# Editing a nanobody against a bacterial YCII-related domain

The surface this nanobody covers on its target, a bacterial YCII-related domain-containing protein, is mostly helical and mixes hydrophobic, polar and charged side chains.

Target sequence: MFIFVLTYQKPLSEVEKYLGMHRTYLDINYKEGYFIASGRQDPRTGGVILCRAATKELALEIMKADPFYINKVATYDIIEFLPTKYADGFDRFI

Starting nanobody: QVQLVESGGGLVQAGGSLRLSCAASGYTSGTTFEGWYRQAPGKERELVAGIFIRYDSTYYADSVKGRFTISRDNAKNTVYLQMNSLKPEDTAVYYCAAFRAGPDDEWYWGQGTQVTVSS

Folding the sequences together gives this model.
């Protein structure tokens, strides 16, 4: 399982120009079953995406398809972890 | 290496139409995004329309929604931008671009084609 941590590299005014494209990217990856949850950081310095993918190679392909990544609006840090303890109902995402 | 060649630019009256073409050669399966950017004098280059190849989805800047249409002919390896209801503010150099993800990410740019919309 993967955590994508996005850090904005441009002012928020520039980020907002790409938000519609980024939301489309998110919607597609939710529909495909790769994304579990996502949200804005507080303070608004970036975002976080919880992603499931069979391999790290697939997770990187998914990450590099983000308009924010492609247009250098944000950088990504990727954390891979194995969920060994989780809340009731979360097992459907494993 | 990918080479991109734009065509179809020119002078047109306001309310008119133009169709831009971007022929790609040397294409590889690694391309994930193709788009049209524009740059007016004294302004930054801006994304006008794009195709997310892996998702078969398109995107438009708010300023062109409903007027411009991006499409792709896979057999010809060509991306089109149909520009309808053109306005003087659409006057710019239009660039075709492609993004290839890999160990080293790569951007490919055309030379640009001038679009001038007269009032």
């Amino acid at each position: 399982m993967f955590i994508f941590v996005l850090t904005y590299q441009k002012p928020l005014s520039e980020v907002e120009k790409y938000l519609g494209m980024h939301r489309t990217y998110l919607d597609i990856n939710y529909k495909e079953g790769y994304f579990i949850a996502s949200g804005r950081q507080d303070p608004r310095t970036g975002g976080v995406i919880l992603c499931r993918a069979a391999t790290k190679e697939l997770a990187l392909e998914i990450m590099k398809a983000d308009p924010f990544y492609i247009n250098k609006v944000a950088t990504y840090d990727i954390i891979e972890f194995l969920p060994t303890k989780y809340a009731d109902g979360f097992d459907r995402f494993i | 290496q990918v080479q991109l060649v734009e065509s179809g630019g020119g002078l047109v009256q306001a309310g008119g139409s133009l169709r831009l073409s971007c022929a790609a050669s040397g294409y590889t399966s690694g391309t994930t995004f193709e788009g049209w950017y524009r740059q007016a004098p004294g302004k930054e280059r801006e994304l006008v329309a794009g195709i997310f190849i892996r998702y078969d989805s398109t995107y438009y800047a708010d300023s062109v929604k409903g007027r411009f249409t991006i499409s792709r002919d896979n057999a010809k390896n060509t991306v089109y931008l149909q520009m309808n209801s053109l306005k003087p503010e659409d006057t710019a150099v239009y660039y075709c671009a492609a993004f290839r993800a890999g160990p080293d990410d790569e951007w490919y740019w055309g030379q640009g084609t001038q679009v001038t919309v007269s009032s």

Every structure and outcome here is computed, and none is measured. Numbering runs sequentially along each chain, without an antibody scheme. Each mutant is compared with the parent, the best design so far. Edited residues always belong to the binder, and the partners they touch belong to the target.

## F52->I, F99->Y, G102->A

F52 in CDR2 rests on target M21 and P67. In CDR3, F99 touches I70 and the G102 backbone hydrogen-bonds to K64. This mutant is predicted to perform worse than the parent. It has no reliable pose, so contacts cannot explain the loss.

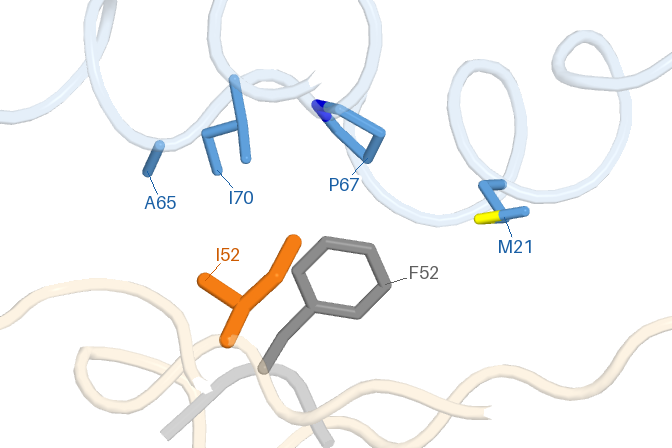
F52->I near target M21, A65, P67 and I70, with the old side chain gray, the new one orange and target residues blue. The close-ups each come from a single predicted structure, whose polar contacts are dashed; only those that persist from model to model count as bonds in the text.

## F52->I

Here the only edit replaces the ring lying on target M21 and P67. When you put it in, predicted affinity rises, and this becomes the parent. The pose shifts: I52 meets A65, and binder Y59 gains T24 and P67. The smaller, branched side chain may let CDR2 settle better. The previous loss therefore points to F99->Y, G102->A or both.

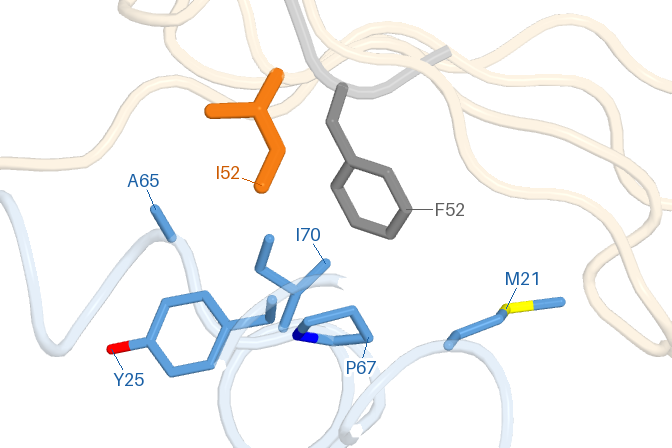
F52->I with target M21, Y25, A65, P67 and I70.

## R54->K, F99->M, D105->N

R54 in CDR2 forms a salt bridge with target E61, and F99 now covers Y69 and I70. D105 in CDR3 pairs with K64 and hydrogen-bonds to Y69. Modeling suggests much looser binding, with no dependable pose. Neutral asparagine cannot keep the K64 salt bridge, which may contribute.

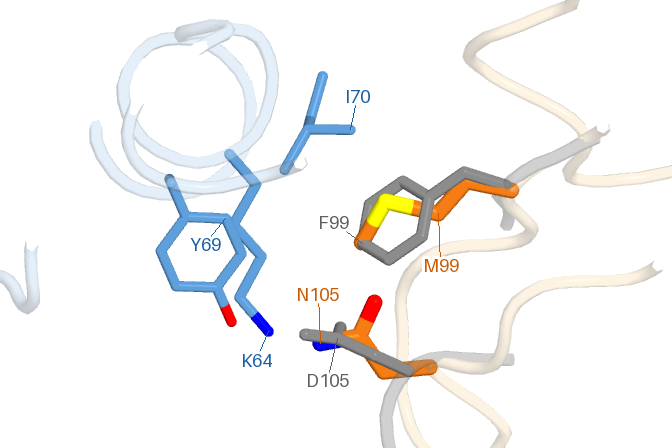
D105->N and F99->M overlaid on the parent's pose, beside target K64, Y69 and I70.

## R54->E, Y55->Q, D105->E

R54 and D105 hold the salt bridges to target E61 and K64, while Y55 in CDR2 touches I28 and hydrogen-bonds to N29. Predicted engagement wanes sharply, and the pose is unresolved. An acid facing E61 would probably be repelled, though the other edits may also hurt.

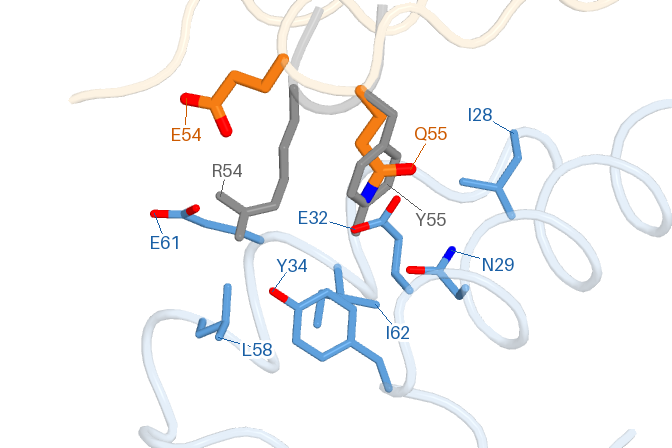
Y55->Q and R54->E on the parent's pose, near target I28, N29 and E61.

## R54->N, Y55->F, Y59->N

R54 pairs with target E61, Y55 contacts I28 and N29, and Y59 in CDR2 spans M21, T24, Y25 and P67. The computed verdict is detrimental. N54 has no stable partner, F55 touches I28 and A65 without the hydrogen bond, and N59 keeps only M21. Those losses likely outweigh binder I52's added contact with P67.

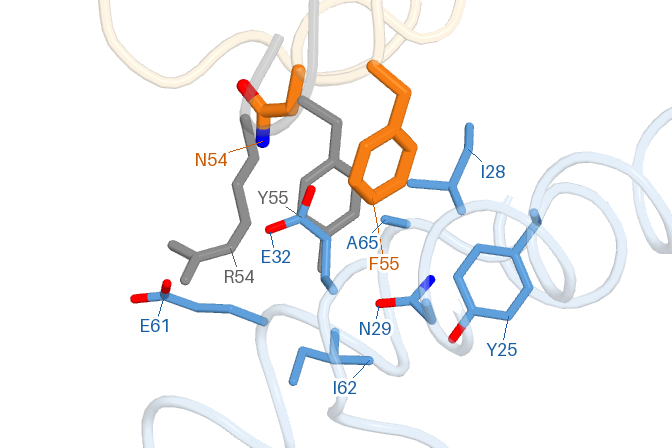
Y55->F and R54->N with target I28, N29, E61 and A65.

## Y55->M, G102->I, D105->N

Y55 meets target I28 and N29, while G102 and D105 both hold K64. The prediction is a large regression from the parent, without a trustworthy pose. Removing the acid and putting bulk in place of glycine could both disturb the hold on K64.

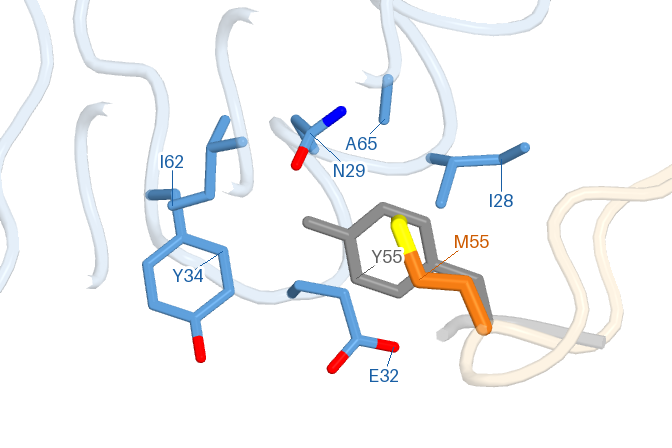
Y55->M on the parent's pose, near target I28, N29 and Y34.

## I52->S, Y59->W, F99->D

I52 touches target A65, Y59 covers the patch around M21, and F99 lies on Y69 and I70. This mutant is predicted to perform far worse, and no clear pose emerges. Serine and aspartate plausibly suit these hydrophobic partners poorly, and tryptophan may be too large.

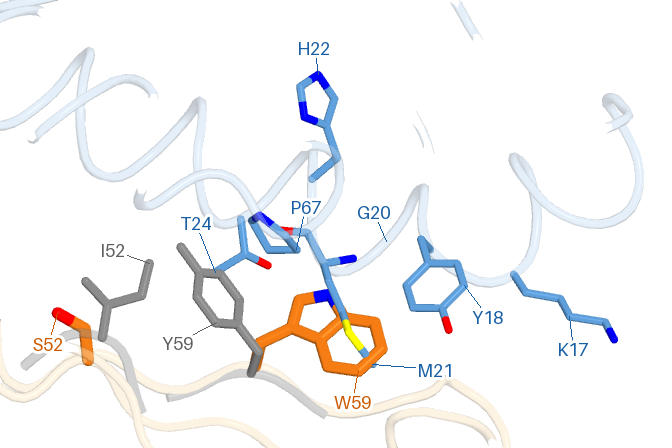
Y59->W and I52->S on the parent's pose, near target M21, T24 and P67.

## Y55->F, A101->G, D105->N

Y55 contacts target I28 and N29, and both A101 in CDR3 and D105 sit against K64. When you make these edits, predicted affinity falls steeply. The pose is uncertain, but D105->N is again a suspect.

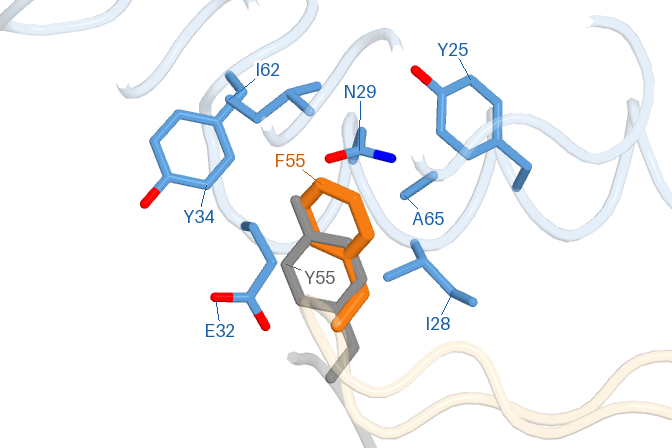
Y55->F on the parent's pose, beside target I28, N29 and E32.

## T32->I, F33->V, Y55->F

In CDR1, T32 has no lasting contact and F33 touches target I70. Y55 meets I28 and N29. The modeled complex suggests much tighter binding, making this the parent.

Binder I32 now lies on E61, K64 and A65, and V33 reaches A65 as well as I70. F55 gives up the N29 hydrogen bond and sits against target I28, E32 and Y34. Binder R54 adds packing on L58 and E61, and framework A61 meets M21. Broader nonpolar contact probably explains the gain, since even charged side chains offer carbon stems to pack against. No edit earns sole credit, and Y55->F also appeared in losing mutants.

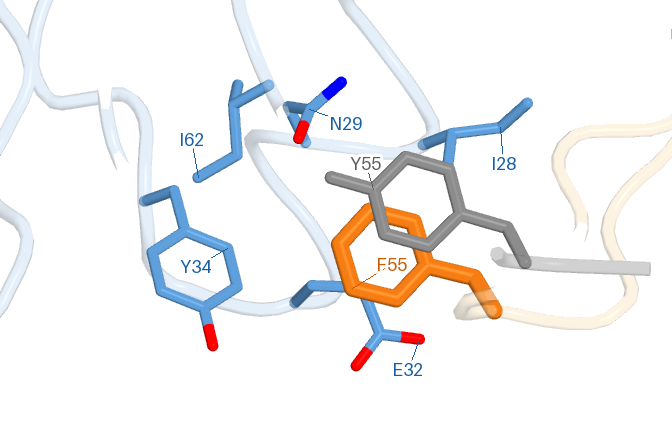
Y55->F with target I28, N29, E32 and Y34.

## S57->N, Y59->L, F99->Y

S57 in CDR2 touches target I28, Y59 covers M21, T24 and P67, and F99 covers Y69 and I70. Predicted engagement drops sharply. N57 and Y99 keep the same partners, but L59 trades M21 for Y25. Binder I32 loses A65, and framework L47 and A61 lose Y18 and M21, respectively. Leucine may seat this side of the binder less well than the ring does.

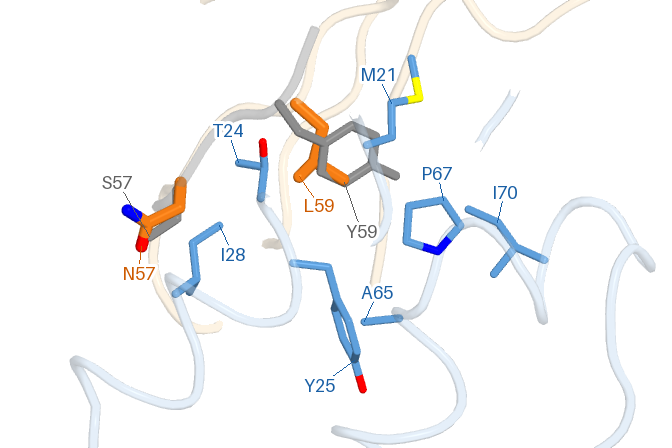
Y59->L and S57->N with target M21, T24, Y25, I28 and P67.

## I32->T, V33->F, S57->A

I32 contacts target E61, K64 and A65, V33 touches A65 and I70, and S57 meets I28. The computed verdict is strongly detrimental. A57 keeps I28, but T32 loses steady contact and F33 keeps only I70. Elsewhere, contacts with target L58 and Y34 disappear. Since F55 is still present, this suggests the CDR1 pair supplies much of the earlier gain, though S57->A clouds the comparison.

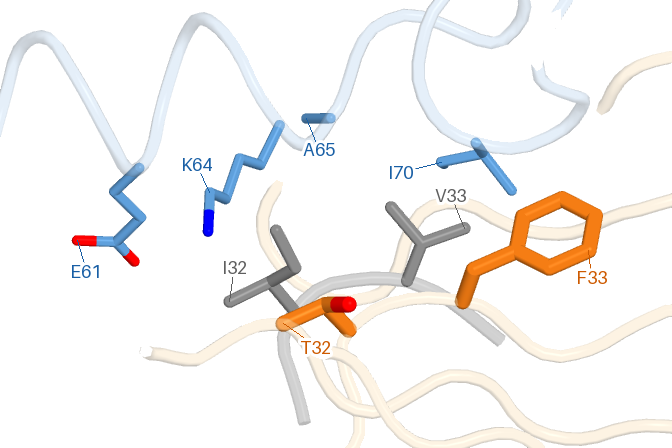
I32->T and V33->F with target E61, K64, A65 and I70.

## Y59->R, F99->Y, D105->T

Y59 lies on target M21, T24 and P67, F99 on Y69 and I70, and D105 holds K64 and Y69. The prediction is a major step down, with no settled pose. A charge on the M21 patch and the missing acid are both plausible causes.

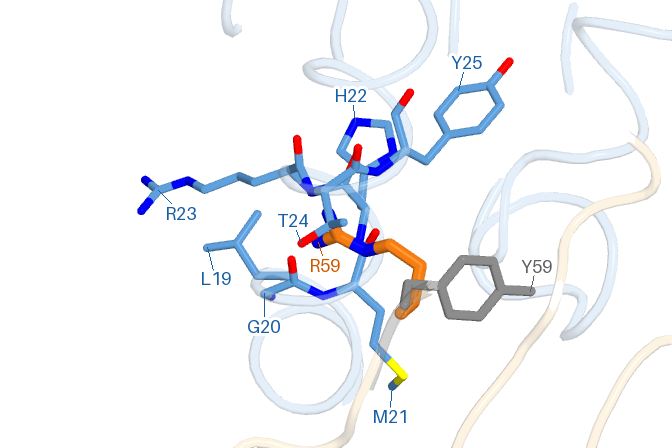
Y59->R on the parent's pose, near target G20, M21 and T24.

## S57->M, G102->E, D105->Y

S57 touches target I28, and G102 and D105 bond to K64. This mutant is predicted to perform much worse, and its placement is unreliable. An acid at 102 apparently cannot rescue this combination.

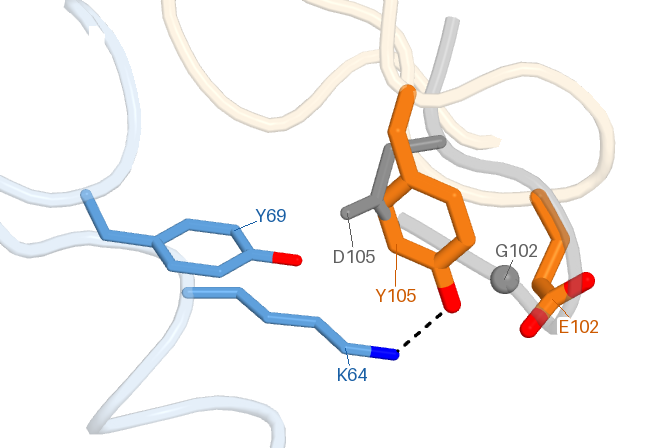
D105->Y and G102->E beside target K64 and Y69.

## I32->N, T58->D, A101->Q

I32 rests on target E61, K64 and A65, T58 in CDR2 grazes T24 and I28, and A101 touches K64. When you put these edits in, predicted affinity falls. N32 only brushes E61, D58 stays marginal, and Q101 adds E61 while keeping K64. Lost packing at 32 is the likeliest cause, consistent with threonine's lack of contact there.

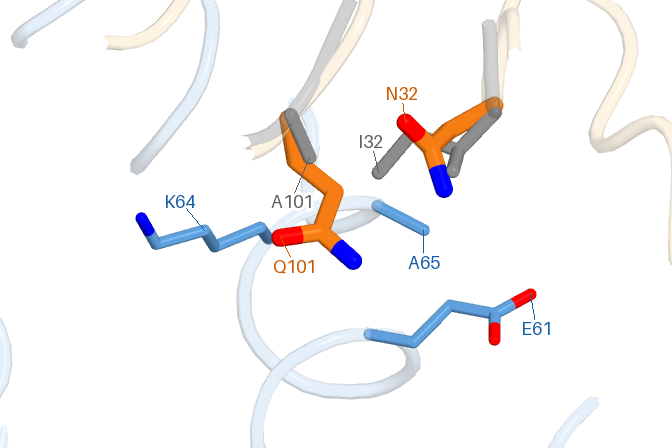
I32->N and A101->Q with target E61, K64 and A65.

## S57->F, A101->L, D105->L

S57 meets target I28, while A101 and D105 flank K64. Modeling suggests far looser binding and gives no firm pose. Leucine at 105 can form neither the salt bridge nor the Y69 hydrogen bond, and the added bulk elsewhere may crowd the interface.

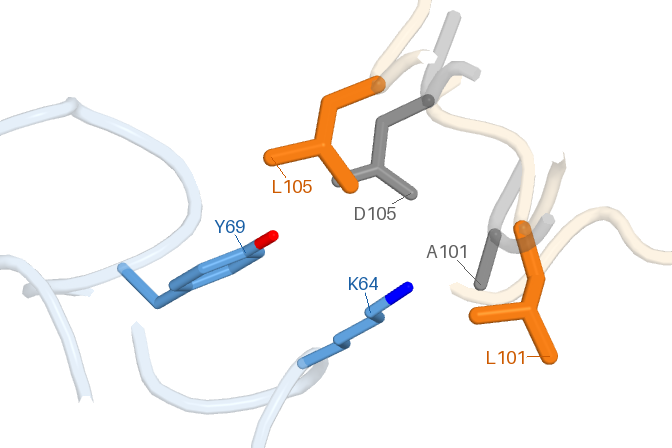
D105->L and A101->L beside target K64 and Y69.

## F99->Y, A101->G, D105->S

These CDR3 residues together cover target K64, Y69 and I70. Predicted engagement weakens greatly, leaving the pose in doubt. Serine is polar but uncharged, so the lost salt bridge may again matter.

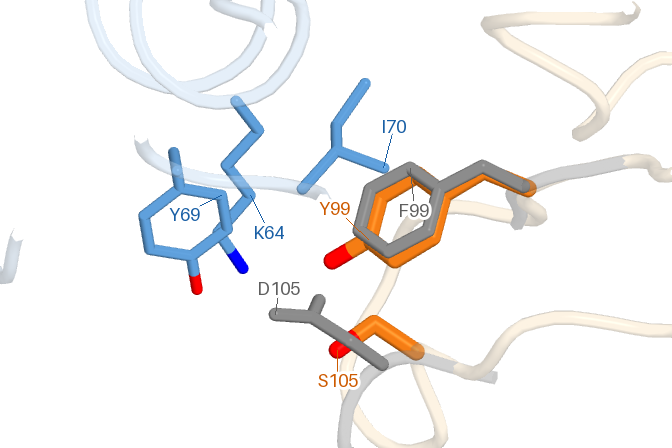
F99->Y and D105->S on the parent's pose, near target K64, Y69 and I70.

## I52->R, F55->Y, Y59->R

I52 touches target A65, F55 meets I28, E32 and Y34, and Y59 covers M21, T24 and P67. The computed verdict is heavily detrimental, without a credible pose. Long, charged arginines probably fit these largely nonpolar spots badly, and the restored hydroxyl at 55 cannot be judged separately.

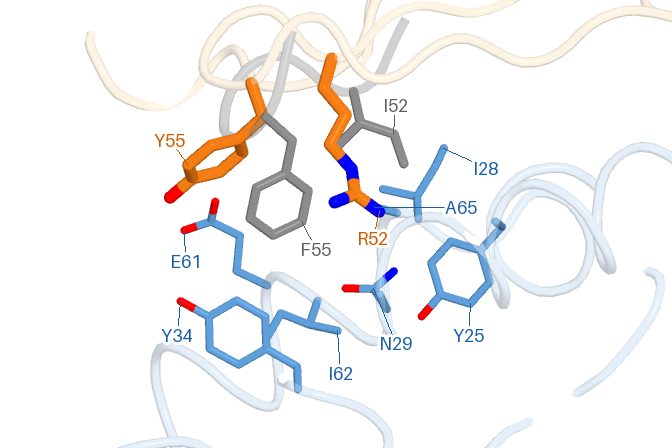
F55->Y and I52->R on the parent's pose, near target I28, Y34 and A65.

## T31->I, E34->L, W107->M

Binder T31 and E34 in CDR1 have no consistent partners. W107 in CDR3 rests on target I70 and hydrogen-bonds to its backbone. The prediction is an improvement on the parent, and these edits are kept. I31 and L34 still make no stable contact, and M107 only skims I70, so the contacts do not explain the gain.

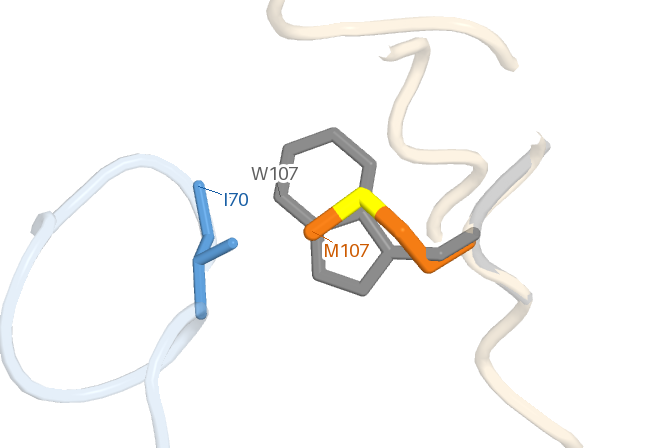
W107->M beside target I70.

## What this target wants

That last mutant is the best overall, with a confidently modeled interface and much better predicted binding than the start. It carries T31->I, T32->I, F33->V, E34->L, F52->I, Y55->F and W107->M.

Final nanobody: QVQLVESGGGLVQAGGSLRLSCAASGYTSGIIVLGWYRQAPGKERELVAGIIIRFDSTYYADSVKGRFTISRDNAKNTVYLQMNSLKPEDTAVYYCAAFRAGPDDEMYWGQGTQVTVSS

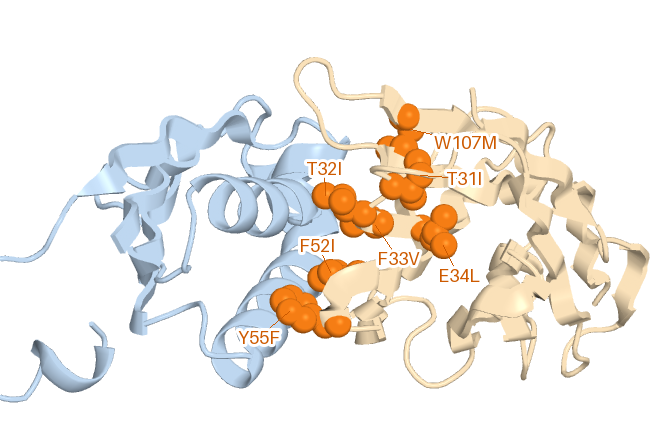
The final complex, with the target pale blue, the binder pale orange and side chains that differ from the start as orange spheres.

The predictions favor branched hydrophobic side chains at binder positions 32, 33 and 52, gathered around target A65. Only F52->I was tested alone. They also favor keeping rings at binder F55 by target I28, Y59 on M21, T24 and P67, and F99 on Y69 and I70.

Around that packing, the favored designs keep binder R54 paired with target E61, and D105 holding K64 and Y69. Binder S57, A101 and G102 stay small, and framework Y37 and L47 contact target N71 and M21, respectively.

The predictions argue against polar side chains at binder 32 or 52, reversing the charge at 54, and replacing Y59 or D105. Every mutant that changes D105 fares far worse in the models, although each carries other edits too.